Side-chain replacements in a minibinder for an RNA phosphodiesterase

Our target is the RNA 2',3'-cyclic phosphodiesterase from Paenibacillus.

Target sequence: MGTQLGQERIFVALRVGQEASESLSHWSASIRETYHFRKWTHPQDLHITIQFLGDVWVEEIEKIKHALYQVAKQNHSFALQLGSLDTFGLIEAPKVWWVQPEGDLQSLDHLQSEIGHTCTALGYSPADRPYRPHITIARKYKGEIPFSELEHSFELPSLSWQVTEIVLCKIRVGSQPTYENLAVFPLLTK

Starting binder: MTRAEIRRLARESVFEEILAGPVFEFILARIEDPEDRRIFIREFDRGFDRGLDILDGIEVEEDDE

Backbone model:
Amino acid sequence: MGTQLGQERIFVALRVGQEASESLSHWSASIRETYHFRKWTHPQDLHITIQFLGDVWVEEIEKIKHALYQVAKQNHSFALQLGSLDTFGLIEAPKVWWVQPEGDLQSLDHLQSEIGHTCTALGYSPADRPYRPHITIARKYKGEIPFSELEHSFELPSLSWQVTEIVLCKIRVGSQPTYENLAVFPLLTK
Amino acid sequence: MTRAEIRRLARESVFEEILAGPVFEFILARIEDPEDRRIFIREFDRGFDRGLDILDGIEVEEDDE
């Protein structure tokens, strides 16, 4: 499952605003002793994935950067906010615990569609399922008490932020924070 | 689907689940045979653990097998 020499594992994402990231991380730290997950997302790794690109040859990265630059020039900043919590996987032992982004979901969906179309034009496979934006806070529940038996309904702070940029990220194996920004593409100001 | 195809599908989808989700439930919904579903669930879970090991910098077996 590791990458081959000359490849990077990359994705396109939006950052969560700094105040929202800090608040979410502070809250999650307060519950880690009760909710036993294998991996909690570092505050600097909190993000909304737009497009997973997989293992990409380093020679192809400049083409991707150029394409994302063009998309960013055609899209305006927009507001998002923290929404409710939910899980992927079995409720007894979720693989992913995540926060639903809320706010200007129309602009989010439009941006995702433009990036997806651009990536398809570069030869990356189009998505075969609906886009489901989410902010992952923890991965792989491993507690002895099934997650379904714990309180997992929380009211998170209603914090909003402006999405002002597209980020191209790579995975840094064995590092914290785990993700490195290869490039940042500012969106148009309103 | 053959067992090899199920294993490959599970392996290929793990990092997408880690980074983008929700791949697991989408793929599982398309597998009708109960035995194939059980194999996919098992192989995906194993792959997910290996994926998290990689992110943590824990050495894993080479993927050439």

Every structure and binding effect here is computed rather than measured, and the predictions may be mistaken.

We begin with E17->Q, A20->I and F48->L in the binder. E17, in helix 1, grazes target F88 and V96; A20, in the following loop, rests on target T49; and F48, in helix 3, lies against target K95, R139 and K140. By the model, this variant is less likely to bind. Q17 still grazes F88, and I20 reaches target F52 and makes a backbone hydrogen bond to target H134, but L48 keeps only K95. Leucine may cover these long side chains less well than a ring, though the replacements are not tested separately.

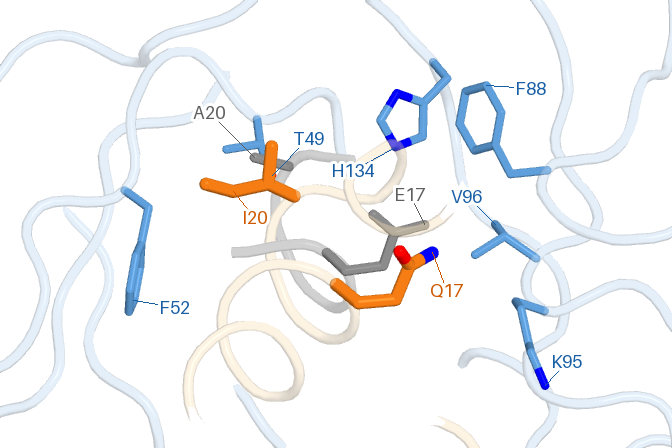
A20->I and E17->Q near target T49, F52, F88 and H134, with old side chains in gray, new ones in orange and target residues in blue. In every panel, a dashed line is a polar contact in that particular model; the discussion ignores those that don't recur across predictions.

Round two tries F48->Y, L52->D and D53->F, all in helix 3. Binder F48 and L52 both touch target R139 and K140, L52 also holds target R38, and D53 forms a salt bridge with that arginine. Binding is predicted to be less likely, and the model cannot place the variant reliably. Losing a nonpolar contact and a salt bridge together is a plausible cause.

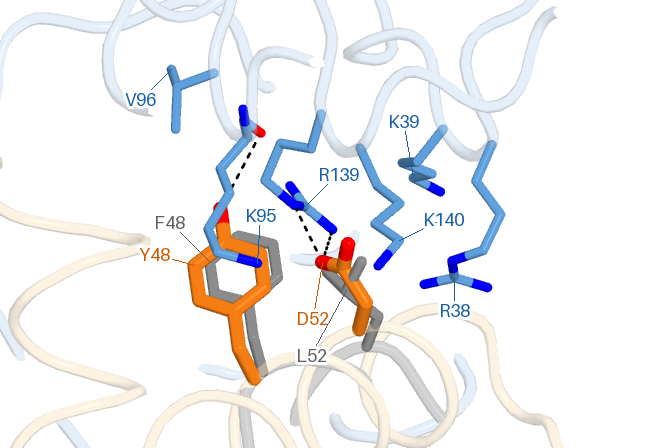
L52->D and F48->Y beside target R38, K95, R139 and K140.

Next comes P22->I, at a loop proline that sits on target F88 and R132. The modelled chance of binding is about the same. Isoleucine keeps R132 and trades F88 for target R129, perhaps an even exchange. The starting design remains the running best.

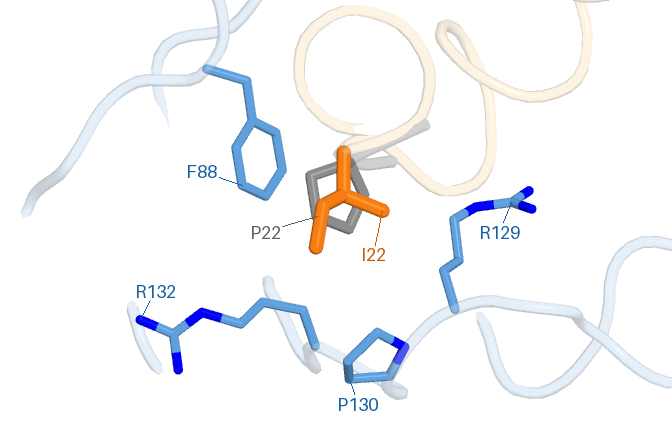
P22->I among target F88, R129 and R132.

Round four makes L52->F. This binder leucine touches target R38, R139 and K140, and its backbone hydrogen-bonds to R38. The model finds the variant less likely to bind. The ring meets the same residues, but the hydrogen bond goes, and binder F48 loses target R139. The extra bulk probably disturbs how helix 3 sits.

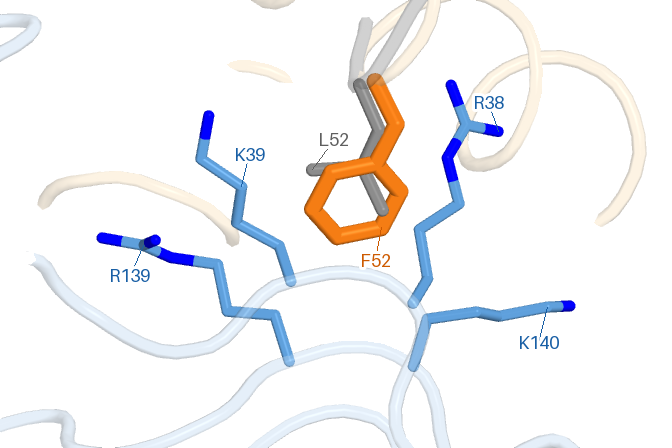
L52->F against target R38, R139 and K140.

Now take R11->M, G21->S and D56->E. Binder R11 touches target M1, G21 brushes target F88 and H134, and D56 forms salt bridges with target R38 and K39. Together, the replacements make binding far less likely in the model. No dependable binding arrangement emerges, so contacts cannot tell us which is responsible.

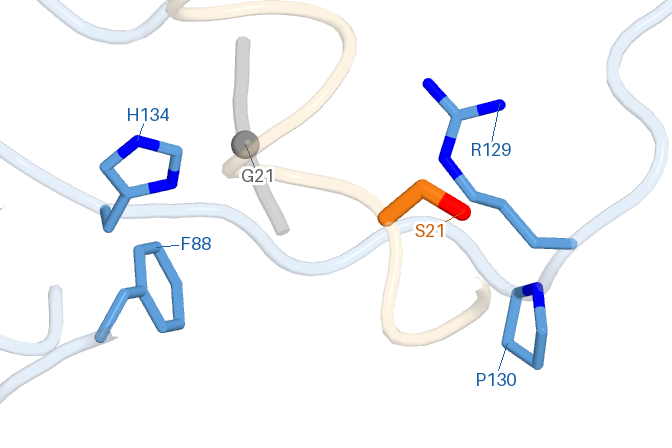
G21->S, laid onto the earlier design's pose, near target F88, R129 and H134.

Round six is E25->D, in helix 2, where the glutamate only skims target G89. This design is more likely to bind, by the model, and becomes the running best. D25 hydrogen-bonds to the backbone of G89, while binder F24 and I41 gain contact with target L90. Aspartate is one carbon shorter, which seems to put its carboxylate at a suitable distance from that loop.

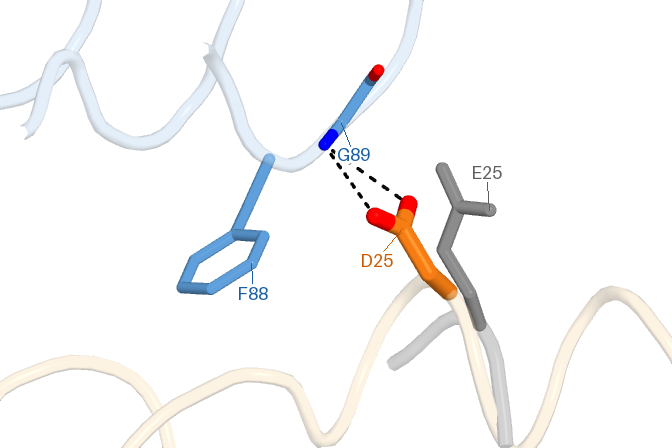
E25->D next to target F88 and G89.

With D25 in place, we try G21->A and D56->N. The glycine lightly touches target F88, R129 and H134, and the aspartate pairs with target R38 and K39. The prediction is that binding becomes less likely. A21 adds no firm contact, and N56 exchanges the salt bridges for a hydrogen bond to K39. A neutral amide presumably suits this positive patch less well, although the alanine may contribute.

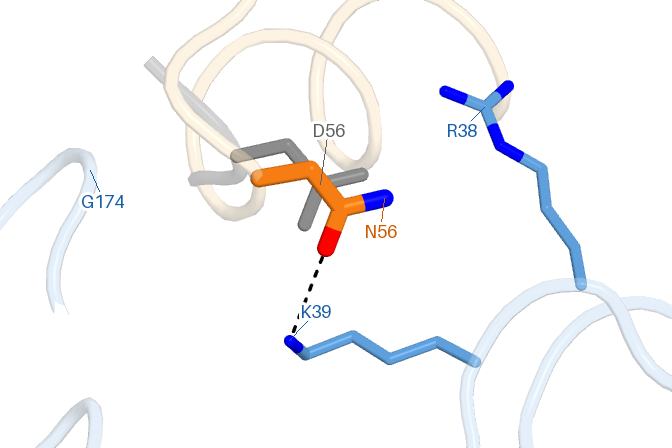
D56->N near target R38, K39 and G174.

Round eight combines L19->F, A20->G and G21->E. Binder L19 nestles among target R9, F11, F52, I171 and Y179, with a backbone hydrogen bond to target T49. A20 grazes target T49, F52 and H134, and G21 grazes target F88, R129 and H134. The model rates the result more likely to bind, and all three join the running best. F19 keeps the leucine's partners except F11, and G20 touches little. E21 lies against target F52, hydrogen-bonds to its backbone and forms a salt bridge with R129. The glutamate is a tempting explanation, but the ring or a more flexible loop could matter too.

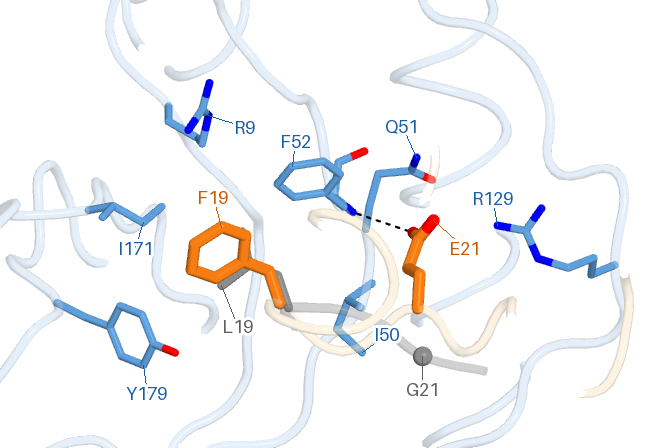
L19->F and G21->E with target R9, F52, R129, I171 and Y179.

Then come E21->L and L28->Q. Binder E21 has those links to target F52 and R129, while L28, in helix 2, just reaches target L90. Binding is far less likely, according to the model. L21 touches target T49 and makes a backbone hydrogen bond to R129, and Q28 finds no lasting partner. Leucine cannot supply the salt bridge, which may account for part of the drop.

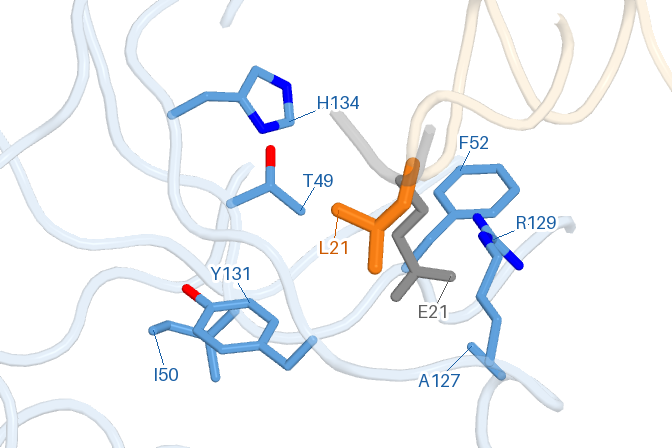
E21->L among target T49, F52 and R129.

Round ten makes F26->L, replacing a helix 2 ring that rests on target R129. In the model, the variant is much less likely to bind. Leucine still touches R129, but binder E16 loses target F52, and binder F19 loses target T49 and Y179. The contacts hardly explain so large an effect; an aromatic face may suit arginine better, or may support the binder's fold.

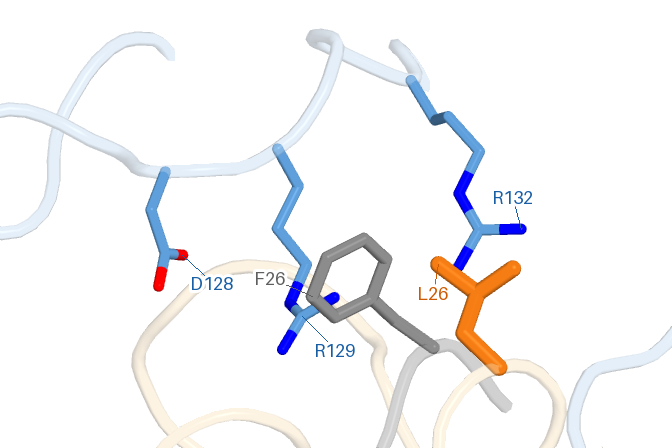
F26->L beside target D128, R129 and R132.

We turn to E17->A, at a glutamate that only brushes target F88 and V96. The model makes this design less likely to bind. A17 still brushes V96, but binder E21 loses its hold on target F52, and binder F19 loses its hydrogen bond to target T49. E17 may help position the nearby loop despite touching so little itself.

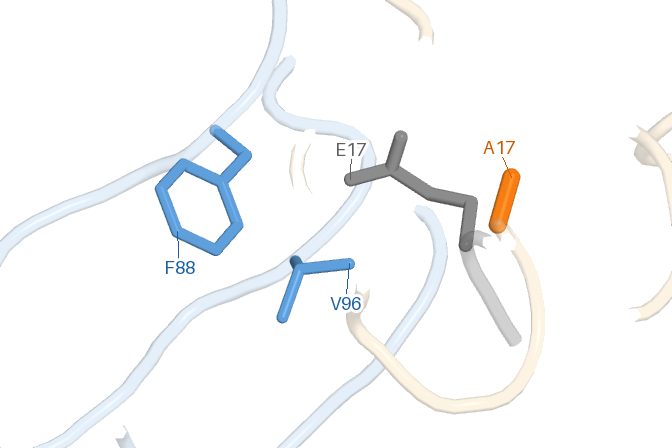
E17->A near target F88 and V96.

Round twelve brings E21->L, F24->M and D45->R. Binder E21 engages target F52 and R129, F24 lies on target G89 and L90, and D45 forms salt bridges with target K95 and K140. The predicted likelihood of binding falls sharply. L21 shifts to target T49, Q51 and Y131, M24 has no stable contact, and R45 merely grazes target I91. Putting a positive charge where an acid met lysines looks unfavorable, but any of the three could contribute.

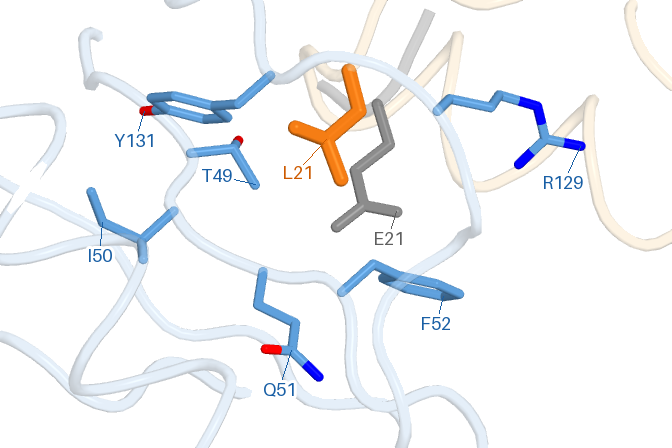
E21->L with target T49, Q51, F52, R129 and Y131.

F24->A now tests the ring on target G89 and L90 by itself. This variant is far less likely to bind, by the model. Alanine makes no lasting contact, and elsewhere binder F15 loses target F52. A broad side chain seems necessary to cover this loop, which also fits the failure of methionine to stay in contact.

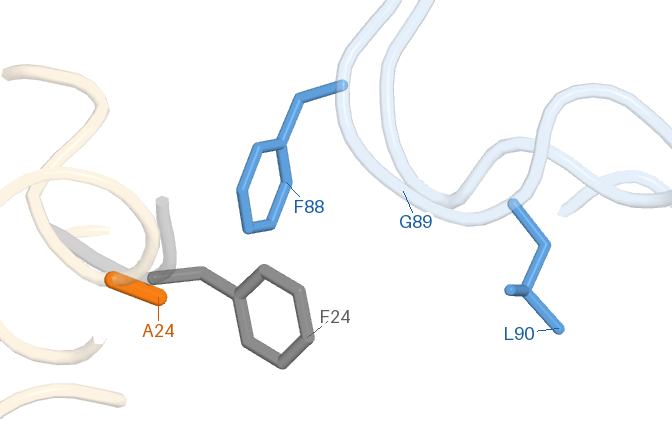
F24->A beside target F88, G89 and L90.

Round fourteen pairs E16->N with F26->R. Binder E16 touches target F52 and forms a salt bridge with target R129, the residue on which F26 rests. The model judges binding far less likely. N16 has no steady partner, and R26 puts a positive charge close to R129. Repulsion is a plausible cause, and the earlier leucine suggests that losing the ring is already costly.

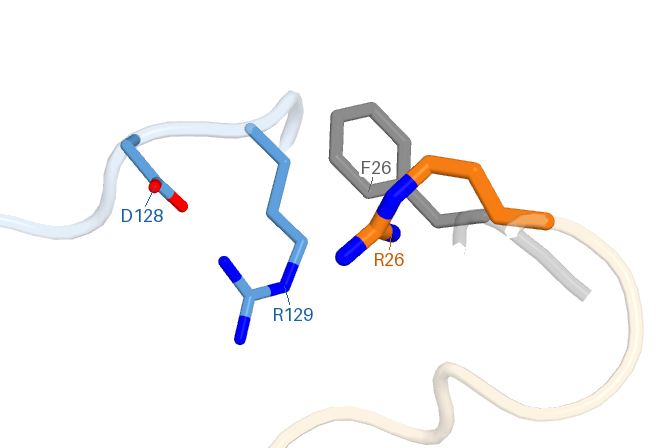
F26->R next to target D128 and R129.

Next are E16->H and F48->Y. Again, binder E16 meets target F52 and R129, and binder F48 lies against target K95, R139 and K140. By the model, this design is more likely to bind, and both replacements enter the running best. H16 makes no consistent contact. Y48 stays against the lysines and hydrogen-bonds to R139 and the backbone of K95, so its hydroxyl probably helps, though it is never tested alone. That suggests the trouble in round two lies with the other replacements. Binder F19 loses target T49 and Y179 here too, so those contacts appear dispensable.

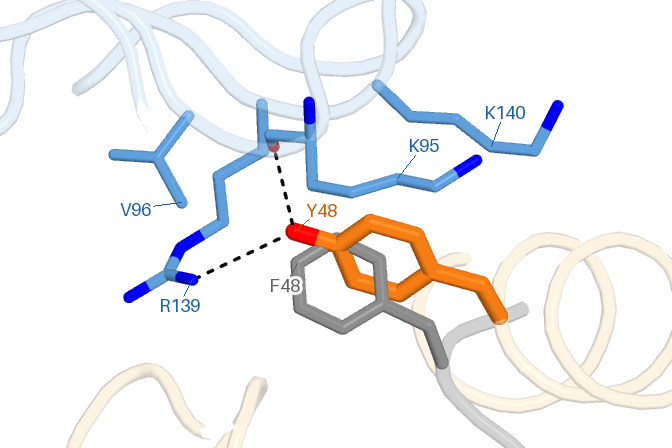
F48->Y among target K95, V96, R139 and K140.

Round sixteen tries D25->N, D49->I and G57->E. Binder D25 hydrogen-bonds to the backbone of target G89, D49 pairs with target K140, and G57 skims target G174. The combination is predicted to be far less likely to bind, with no trustworthy placement on the target. Removing two acids that make polar contacts may be the reason.

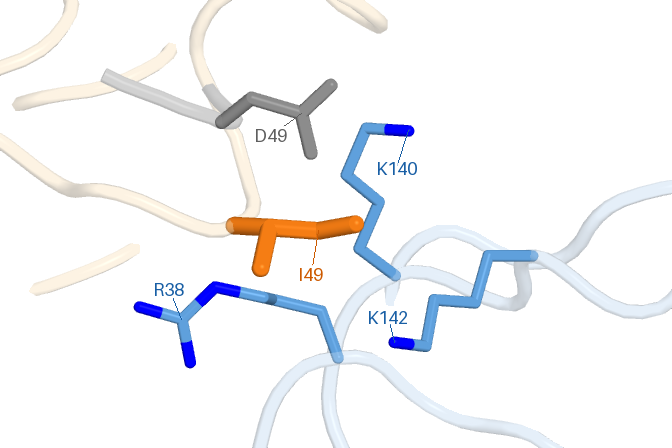
D49->I, laid onto the earlier design's pose, near target R38, K140 and K142.

Consider E21->Q and F44->L. In the running best, binder E21 now only grazes target R129, and F44, in helix 3, rests on target K95. Binding becomes much less likely in the model. Q21 touches target R129 and Y131 and makes a backbone hydrogen bond to R129. L44 has no steady contact, and binder F24 also loses K95. Poorer aromatic cover of that lysine, or the lost charge near R129, could outweigh the new contacts.

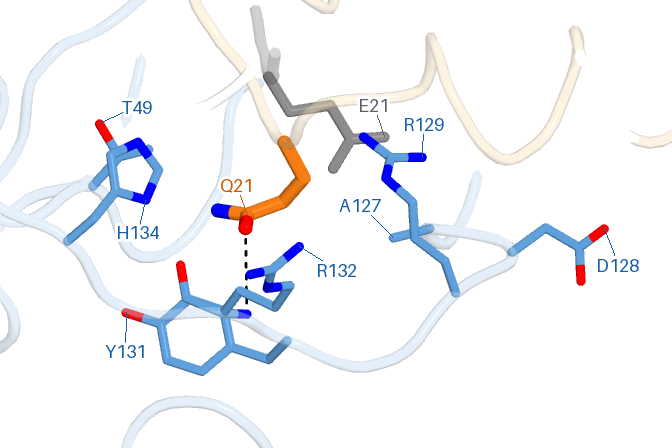
E21->Q near target R129, Y131 and H134.

Round eighteen makes V14->A and D25->S. Binder V14 brushes target M1, and D25 holds the backbone of target G89. The model finds this variant far less likely to bind. Neither new residue keeps a steady contact. Serine may be too short for the hydrogen bond, though the alanine's share is unknown.

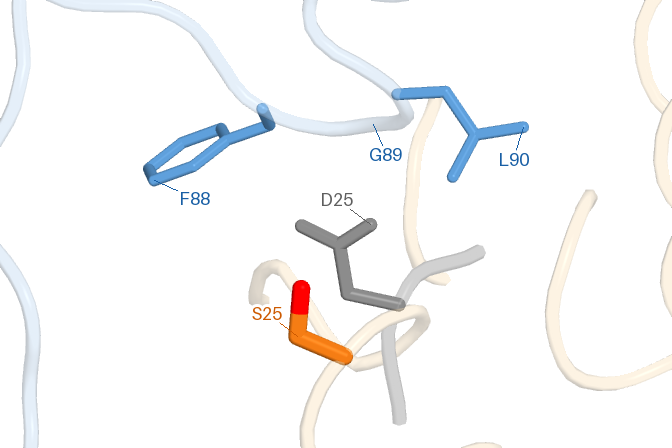
D25->S beside target F88, G89 and L90.

The best design overall is the one from round fifteen, carrying E16->H, L19->F, A20->G, G21->E, E25->D and F48->Y. By the model, it is far more likely to bind than the start, and its interface is predicted with confidence.

Final binder: MTRAEIRRLARESVFHEIFGEPVFDFILARIEDPEDRRIFIREFDRGYDRGLDILDGIEVEEDDE

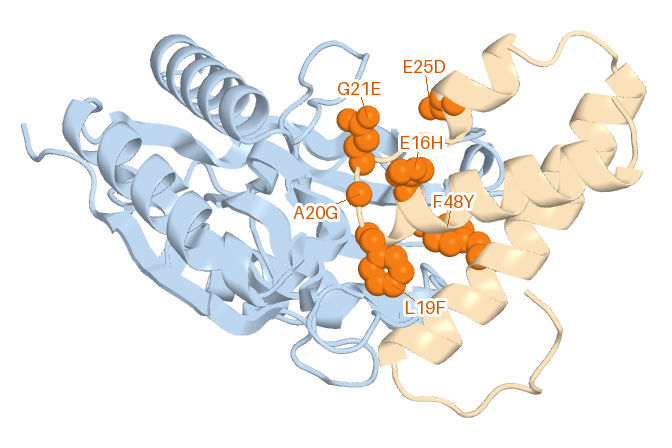
The whole final complex, with the target pale blue, the binder pale orange and side chains that differ from the start as orange spheres.

So what does this target want? The predictions favor aromatic rings against its loops and long basic side chains: binder F24 on target G89 and K95, F26 on target R129, and F44 and Y48 around target K95, with the tyrosine adding hydrogen bonds. Binder F15 and F19 cover the patch around target R9 and F52.

They also favor well-placed acids: binder D25 at the backbone of target G89, D45 and D49 by target K95 and K140, and D53 and D56 by target R38, with D56 also reaching K39. Glutamates at binder positions 17 and 21 seem worth keeping despite their sparse side-chain contacts. Binder position 52 prefers leucine to phenylalanine, while position 22 tolerates isoleucine.

The predictions argue against shrinking the rings at binder positions 24 and 26 and, less certainly because those replacements come in groups, against neutralizing the acids at 21, 25, 49 and 56 or placing arginine opposite the target's positive charges.